Side-chain swaps in a nanobody against a nuclear transport factor 2 family protein

The target, a nuclear transport factor 2 family protein from Actinomycetes: MGDPMDYDGYIKTYNQGDDAATAQQYYTRDITITMPLGTLNGRDEVVGFLSRGHAGIPEELKPRMVLQSEEHILAELDIVLRAERGVPDHFLTPLVAGQEVTVRFFASYDLRSDRIAAFRLAWWPPAPPT

The starting nanobody, numbered sequentially along its chain: QVQLVESGGGLVQPGRSLRLSCAASGYTGSFLGMAWYRQAPGKQRELVASIFSNGRAYYADSVKGRFTISRDNGKNTVYLQMNSLKPEDTAVYYCNVRFLDYWGQGTQVTVSS

Structure prediction before any mutation:
């Protein structure tokens, strides 16, 4: 019986905005992320995606409900984006400079050796129709 | 290793059309989105158009109505149909996996009399 993954510490570290540090501490090297639009494979891809997405768009995760077992975490979160620049094709929602947007996320995490090895996430509301 | 290869650039007269293609290879998985950027001499690289895996597309105001981005179903190939070309469209056009650091080498588009 190993120590549980420190989800509160993960959220705190994530919210400090150093995506490389978060990934080094809390993700496995072979982590996968599955989203409605596609997948990210490996720690380097995940860090690259997050750092580009956070550039000029600070993000804050606010857990609402978290259920944890030895091998899994299920979480409902609010994600607050505080855009300092426009990203009209942001993958969640179009953003304009100065905008604050909150998006509801549902995340399912698989754990390995107190690290996140995979997570699947969806957001609500879904992407608007084109 | 991931490689993106652009094609279809060239020299054309104003008002004419070009179709750019970008083929991705060496990746096993799904990209969230793909994009075309352009960079004119002395200017910063700018986002021209992007398309997500579900077909949602974005266009910069300067090209909206003239350019159309599309992708092949089941392939990692993206296209940019450029109609009614203007001299201000002259640039090197780059294919990019949107939100990742995978870039092509670029293809030159020159629009002049």

Every structure and outcome here is computed, and none rests on a measured affinity.

Q: In the nanobody's CDR1, Tyr27 lies against target Glu45 and hydrogen-bonds to it, while Phe31 grazes target Leu37. What is the predicted binding consequence of Tyr27Phe/Phe31Met?

A: Reduced binding is predicted, so the starting design remains the parent sequence. Met31 still grazes Leu37, but Phe27 leaves Glu45 and only brushes target Thr39. The missing hydroxyl is a plausible cause, though the swaps are not tested separately.

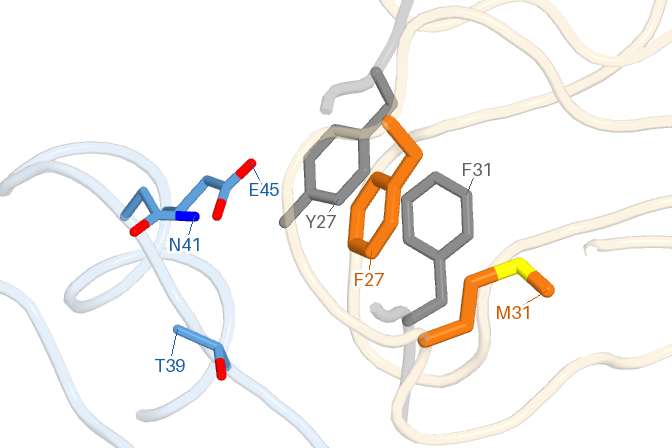
Tyr27Phe/Phe31Met, with old side chains in gray, new ones in orange, and target Thr39, Asn41 and Glu45 in blue. Only one of the repeated predictions is pictured each time, with dashes for its possible hydrogen bonds; some don't hold up in repeat predictions, and the text doesn't count them.

Q: Leu100 in CDR3 rests on target Leu40, Glu45 and Phe49. Is Leu100Gln expected to improve, impair or maintain binding?

A: It likely maintains predicted binding, and the swap is not kept. Gln100 touches only Glu45. Elsewhere, some CDR1 contacts disappear while new ones form with target Leu37, Asp89 and Phe91, which may offset the losses.

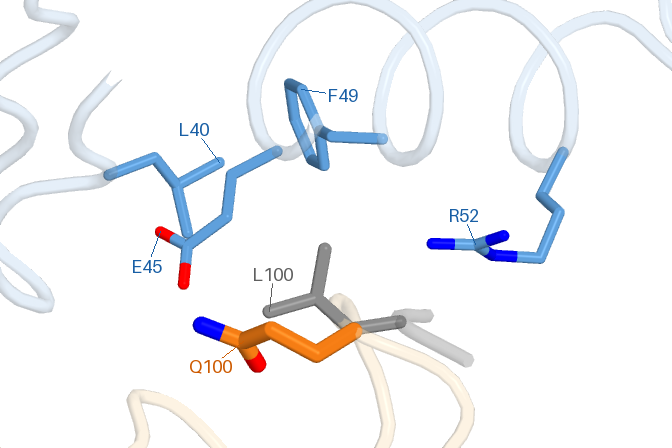
Leu100Gln beside target Leu40, Glu45, Phe49 and Arg52.

Q: Gly29 in CDR1 skims target Thr39, and Phe99 in CDR3 sits among target Phe49, Val87, His90 and Phe91. Would Gly29Arg/Phe99Leu tighten or loosen the modelled grip?

A: Loosen it greatly, with no reliable binding arrangement predicted. Leucine may fill the aromatic site poorly, or arginine may strain the loop where glycine allows flexibility.

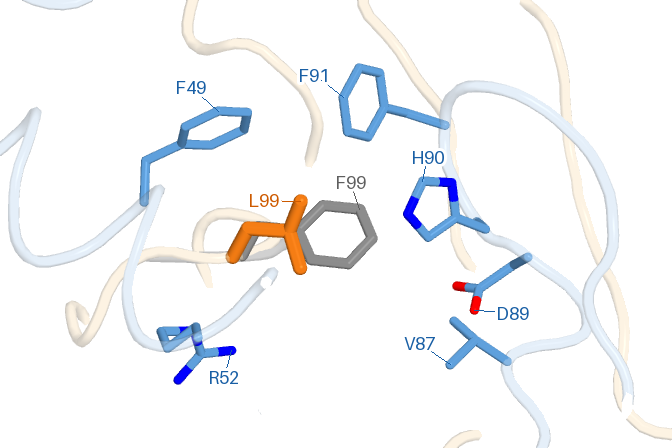
Phe99Leu among target Phe49, Val87, His90 and Phe91.

Q: Ser30 in CDR1 shares a backbone-to-backbone hydrogen bond with target Thr39, and binder Leu100 contacts target Leu40, Glu45 and Phe49. What does Ser30Glu/Leu100Ile mean for binding?

A: Sharply reduced binding is predicted. The nanobody cannot be placed with confidence, so contacts offer no explanation. Either the added charge or isoleucine's branching close to the backbone could be responsible.

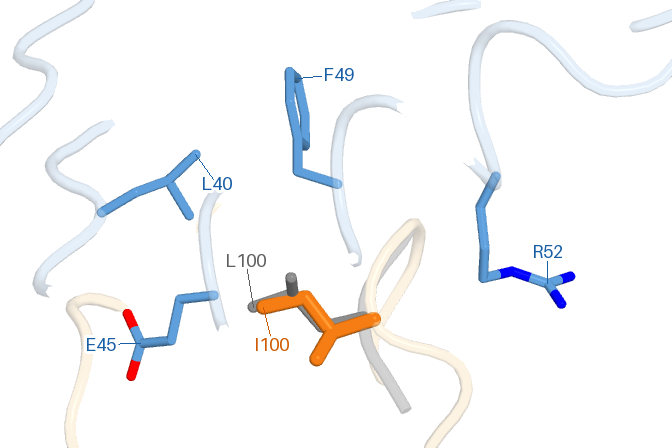
Leu100Ile with target Leu40, Glu45, Phe49 and Arg52.

Q: Leu32 in CDR1 nestles against target Met35, Leu37, Gly38 and Phe49, while Tyr58 in CDR2 lies on target Pro88 and Asp89. Does Leu32His/Tyr58Asn improve, impair or maintain binding?

A: It severely impairs predicted binding, and no dependable complex emerges. Polar histidine may suit the greasy patch poorly, and asparagine lacks tyrosine's broad ring for covering proline.

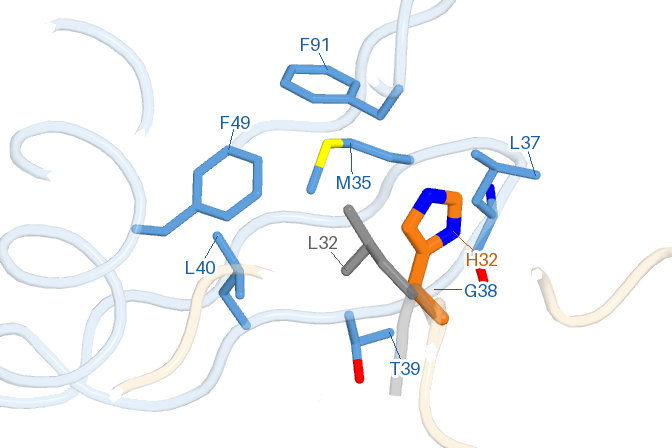
Leu32His, overlaid on the parent's pose, near target Met35, Leu37, Gly38 and Phe49.

Q: Arg56 in CDR2 hydrogen-bonds to the backbone of target His90 and Phe91, and Tyr102 in CDR3 touches and hydrogen-bonds to target Glu45. Would Arg56Asp/Tyr102Glu tighten or loosen the grip?

A: Loosen it considerably, according to the prediction, which leaves the nanobody's placement uncertain. Aspartate cannot donate arginine's hydrogen bonds, and Glu102 would probably repel Glu45, so both swaps are suspect.

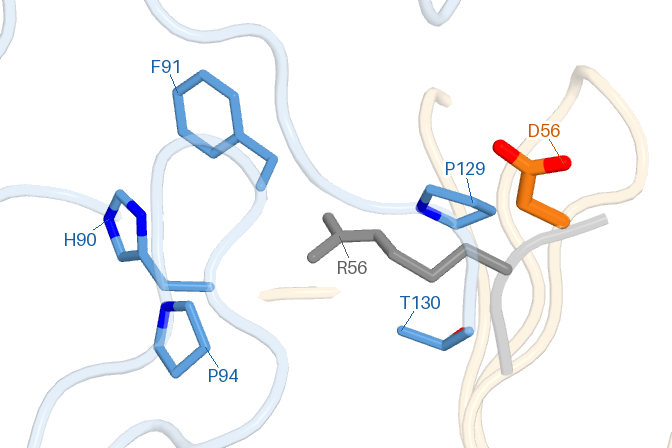
Arg56Asp near target His90, Phe91 and Pro94.

Q: Binder Phe99 meets target Phe49, Val87, His90 and Phe91, while its neighbour Leu100 meets target Leu40, Glu45 and Phe49. How does Phe99Tyr/Leu100Arg affect binding?

A: Predicted binding is essentially unaltered, and the parent sequence stays. Tyr99 contacts target Phe49, Arg52, Gly53 and Phe91 and hydrogen-bonds to the Phe91 backbone, while Arg100 forms a salt bridge with Glu45. These gains may be cancelled by the loss of leucine's hydrophobic contacts and of hydrogen bonds from binder Ser30 and Tyr102.

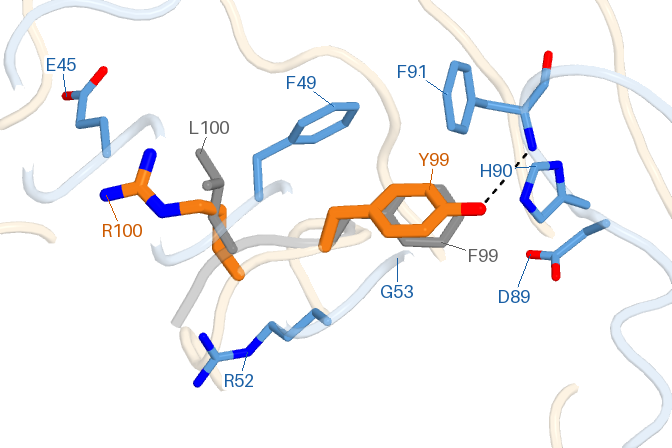
Phe99Tyr/Leu100Arg with target Glu45, Phe49, Arg52, Gly53 and Phe91.

Q: Ser53 in CDR2 hydrogen-bonds to the backbone of target Leu37. Is Ser53Val likely to improve, impair or maintain binding?

A: It is predicted to impair binding. Val53 leans on Leu37 but has no hydroxyl, and the nonpolar contact apparently does not repay the lost hydrogen bond.

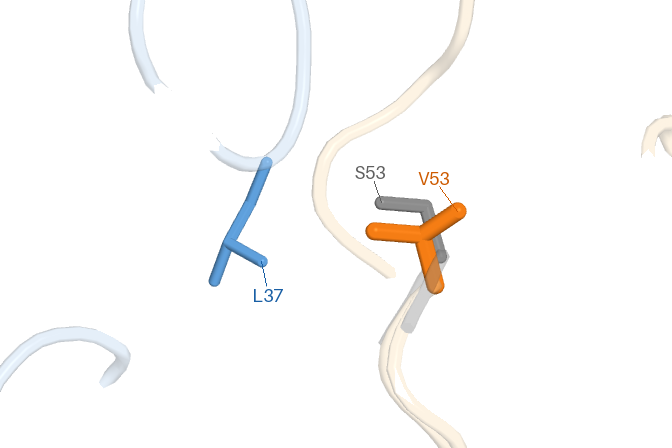
Ser53Val next to target Leu37.

Q: Asn54 in CDR2 rests against target Leu37. Would Asn54Asp tighten or loosen the modelled grip?

A: Tighten it, in the model, and Asn54Asp enters the parent sequence. The similarly sized Asp54 still touches Leu37, while binder Arg56 loses its bond to target His90 and binder Phe99 parts from target Val87. These contacts do not explain the gain, though the new negative charge may contribute.

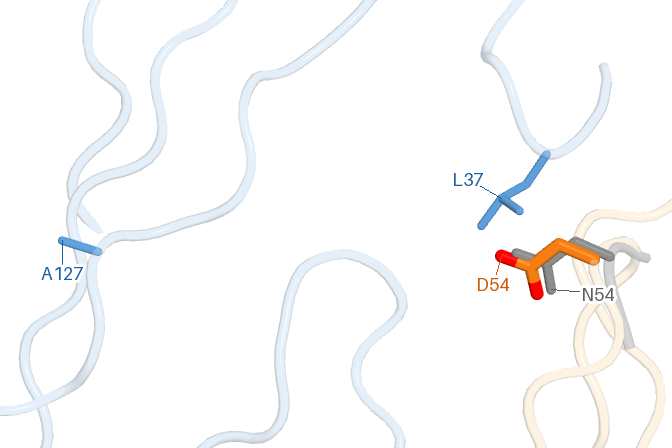
Asn54Asp with target Leu37 and Ala127.

Q: Binder Asp54 now touches target Leu37, and binder Leu100 covers target Leu40, Glu45 and Phe49. What is the binding consequence of Asp54Thr/Leu100Phe?

A: Greatly reduced binding is expected. Thr54 keeps the Leu37 contact, but Phe100 leaves Leu40 and Phe49, lying on target Glu45 and Gly48 with its backbone bonded to target Arg52. Hydrogen bonds that the parent's Tyr27 and Thr28 make around target Thr39 and Asn41 vanish. The bulky ring may displace CDR1, and giving up Asp54 may also cost something.

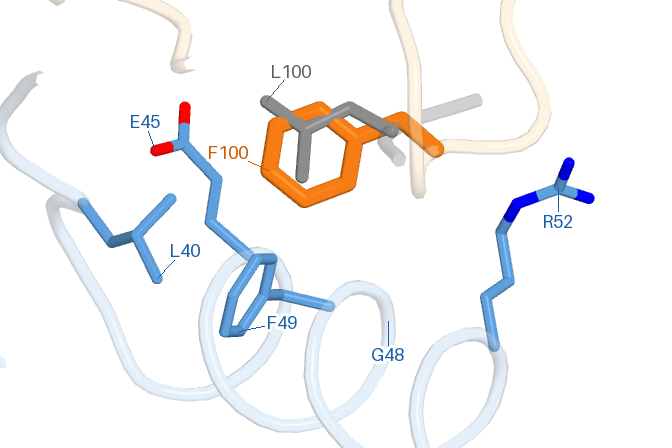
Leu100Phe beside target Leu40, Glu45, Gly48, Phe49 and Arg52.

Q: Binder Leu32 occupies the patch formed by target Met35, Leu37, Gly38 and Phe49. Should Leu32Ile improve, impair or maintain binding?

A: It likely maintains predicted binding and is not carried forward. Ile32 keeps the same partners and adds target Leu40, with minor shifts elsewhere. The patch seems to accept either aliphatic shape.

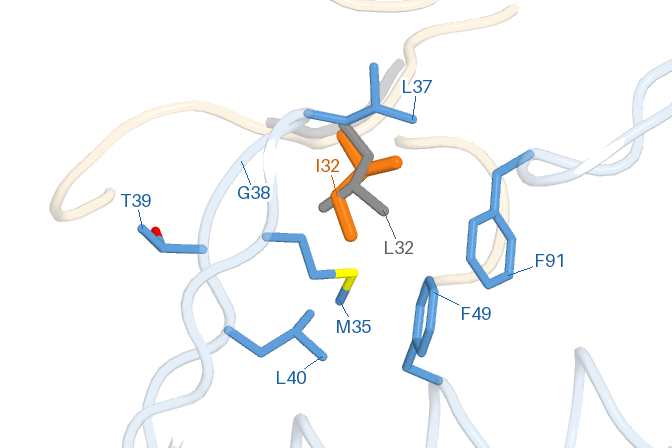
Leu32Ile against target Met35, Leu37, Gly38, Leu40 and Phe49.

Q: Binder Tyr27 lies on target Glu45, hydrogen-bonding to it and to the target's Thr39 backbone, while binder Ser53 bonds to the target's Leu37 backbone. Would Tyr27Thr/Ser53Gly tighten or loosen the grip?

A: The computed grip is far looser. Thr27 makes no lasting contact, Gly53 only skims Leu37, and binder Thr28 loses its backbone bonds to target Thr39 and Asn41. Threonine is probably too short to reach Glu45, and glycine, like valine earlier, removes the hydroxyl at position 53.

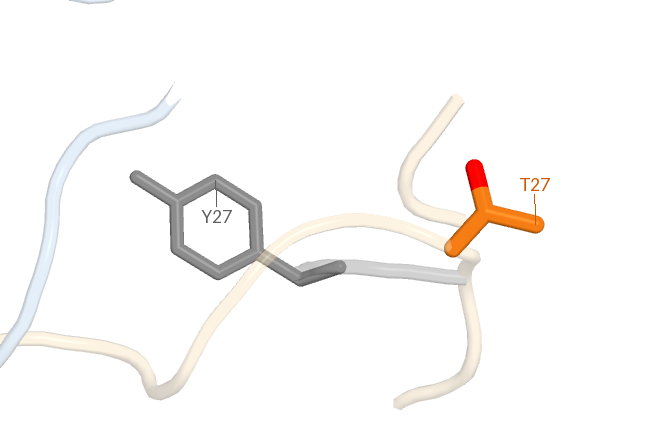
Tyr27Thr, with the parent overlaid on the variant's pose and no target residue near enough to draw.

Q: With Asp54 in the parent sequence, binder Leu100 still rests on target Leu40, Glu45 and Phe49. What does Leu100Gln do to binding in this trial?

A: Reduced binding is predicted. Gln100 touches Leu40 and hydrogen-bonds to Glu45 but loses Phe49, and binder Thr28 and Ser30 lose their backbone bonds to the target. The same swap is neutral in the starting design, so this parent may have more CDR1 bonding to lose.

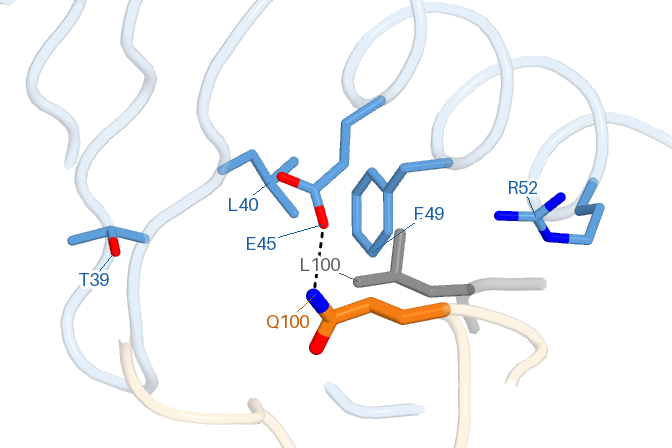
Leu100Gln near target Thr39, Leu40, Glu45 and Phe49.

Q: Binder Phe99 sits against target Phe49, His90 and Phe91, and binder Tyr102 touches and hydrogen-bonds to target Glu45. Does Phe99His/Tyr102Val improve, impair or maintain binding?

A: It is expected to impair binding. His99 contacts target Leu40 and Phe49, with a backbone bond to target Arg52, but leaves His90 and Phe91. Val102 finds no consistent partner, and CDR1 sheds hydrogen bonds. The smaller side chains may be unable to span the surface from Glu45 to Phe91.

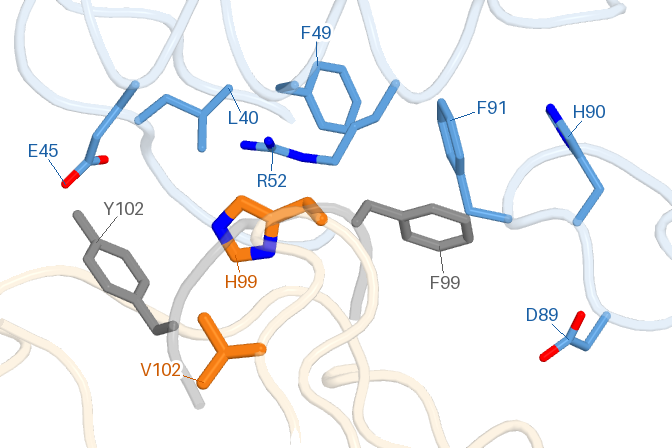
Phe99His/Tyr102Val with target Leu40, Glu45, Phe49, Arg52, His90 and Phe91.

Q: Binder Tyr27 hydrogen-bonds to target Glu45 and the Thr39 backbone, while binder Phe99 contacts target Phe49, His90 and Phe91. Would Tyr27Arg/Phe99Tyr tighten or loosen the grip?

A: Tighten it, by prediction, and both swaps join the parent sequence. Arg27 forms a salt bridge with Glu45, bonds to the side chain and backbone of Thr39, and lies along target Asn41, although binder Thr28 loses its Thr39 bond. Tyr99 touches target Phe49, Arg52, Gly53 and Phe91 and hydrogen-bonds to the Phe91 backbone. Both plausibly help by adding polar links, but this trial cannot divide the credit.

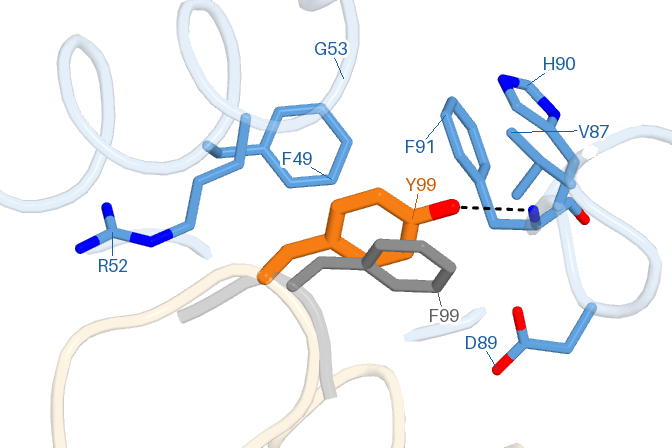
Phe99Tyr among target Phe49, Arg52, Gly53 and Phe91.

Q: Binder Tyr99 reaches from target Phe49, Arg52 and Gly53 across to Phe91. What is the binding consequence of Tyr99His?

A: Reduced binding is computed. His99 retains only Phe49, which suggests that its smaller, more polar ring can neither fill the site nor reach the Phe91 backbone.

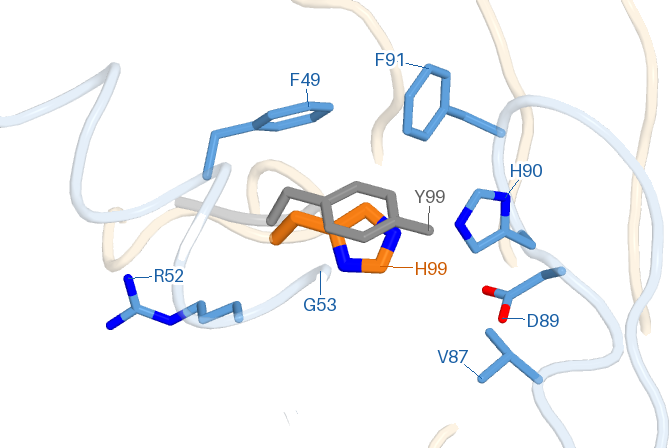
Tyr99His with target Phe49, Arg52, Gly53 and Phe91.

Q: Binder Phe31 brushes target Leu37, and binder Leu32 fits against target Met35, Leu37, Gly38 and Phe49. Will Phe31Leu/Leu32Phe improve, impair or maintain binding?

A: It impairs predicted binding, leaving the parent sequence unchanged. Leu31 remains marginal, and Phe32 adds target Thr39 and Leu40 to leucine's partners. However, binder Arg27 comes off target Asn41, and binder Leu100 off Leu40. The larger ring may crowd its neighbours, though an effect of Leu31 cannot be excluded.

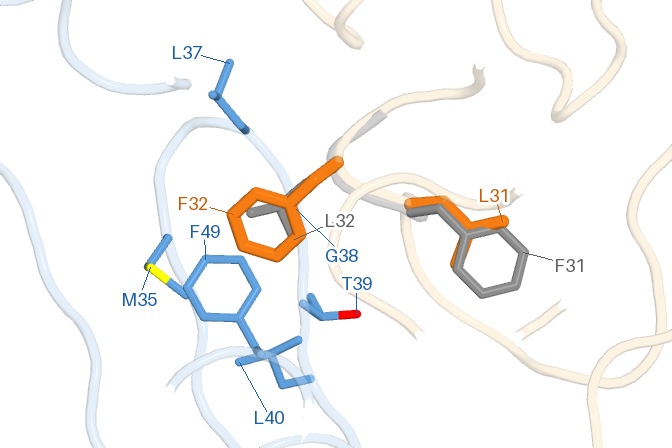
Phe31Leu/Leu32Phe near target Met35, Leu37, Thr39, Leu40 and Phe49.

The best design carries Tyr27Arg/Asn54Asp/Phe99Tyr, has a confidently modelled interface, and is predicted to bind far better than the start: QVQLVESGGGLVQPGRSLRLSCAASGRTGSFLGMAWYRQAPGKQRELVASIFSDGRAYYADSVKGRFTISRDNGKNTVYLQMNSLKPEDTAVYYCNVRYLDYWGQGTQVTVSS

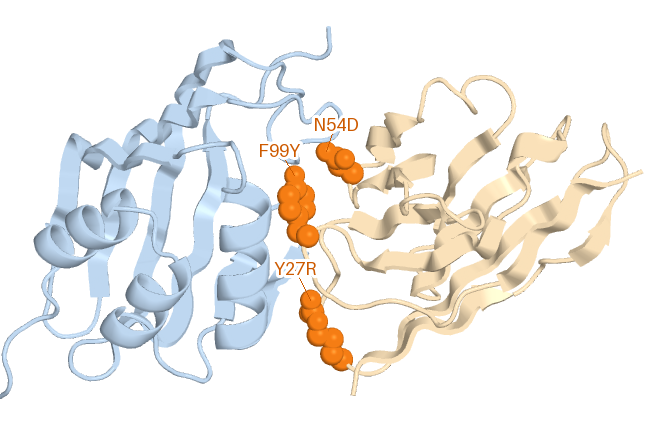
The final complex, with the target in pale blue, the nanobody in pale orange, and the side chains of Tyr27Arg/Asn54Asp/Phe99Tyr as orange spheres.

The predictions favor a binder with a closely fitted hydrophobic centre. Binder position 32 suits leucine or isoleucine against target Met35, Leu37 and Phe49. Position 99 suits a large aromatic ring between target Phe49 and Phe91, where tyrosine also offers a hydrogen bond. At position 100, over target Leu40 and Phe49, no variant tried outperforms leucine.

Around that centre, the predictions favor polar partners. Target Glu45 takes long hydrogen-bond donors, here binder Arg27 and Tyr102. The target stretch from Leu37 to Asn41 pairs with the CDR1 backbone and the hydroxyl of binder Ser53, beside which aspartate is preferred to asparagine at 54. Binder Arg56 and Tyr58 meet the target loop from Pro88 to Phe91. Binder Ser50 and Arg98 engage target Asp89, and binder Asp101 pairs with target Arg52, though no trial changes these positions.

The predictions argue most directly against histidine at binder position 99, valine at 53 and, once Asp54 is present, glutamine at 100. Paired swaps also suggest avoiding short or nonpolar side chains at 27, rings at 32 or 100, and acids at 56 or 102.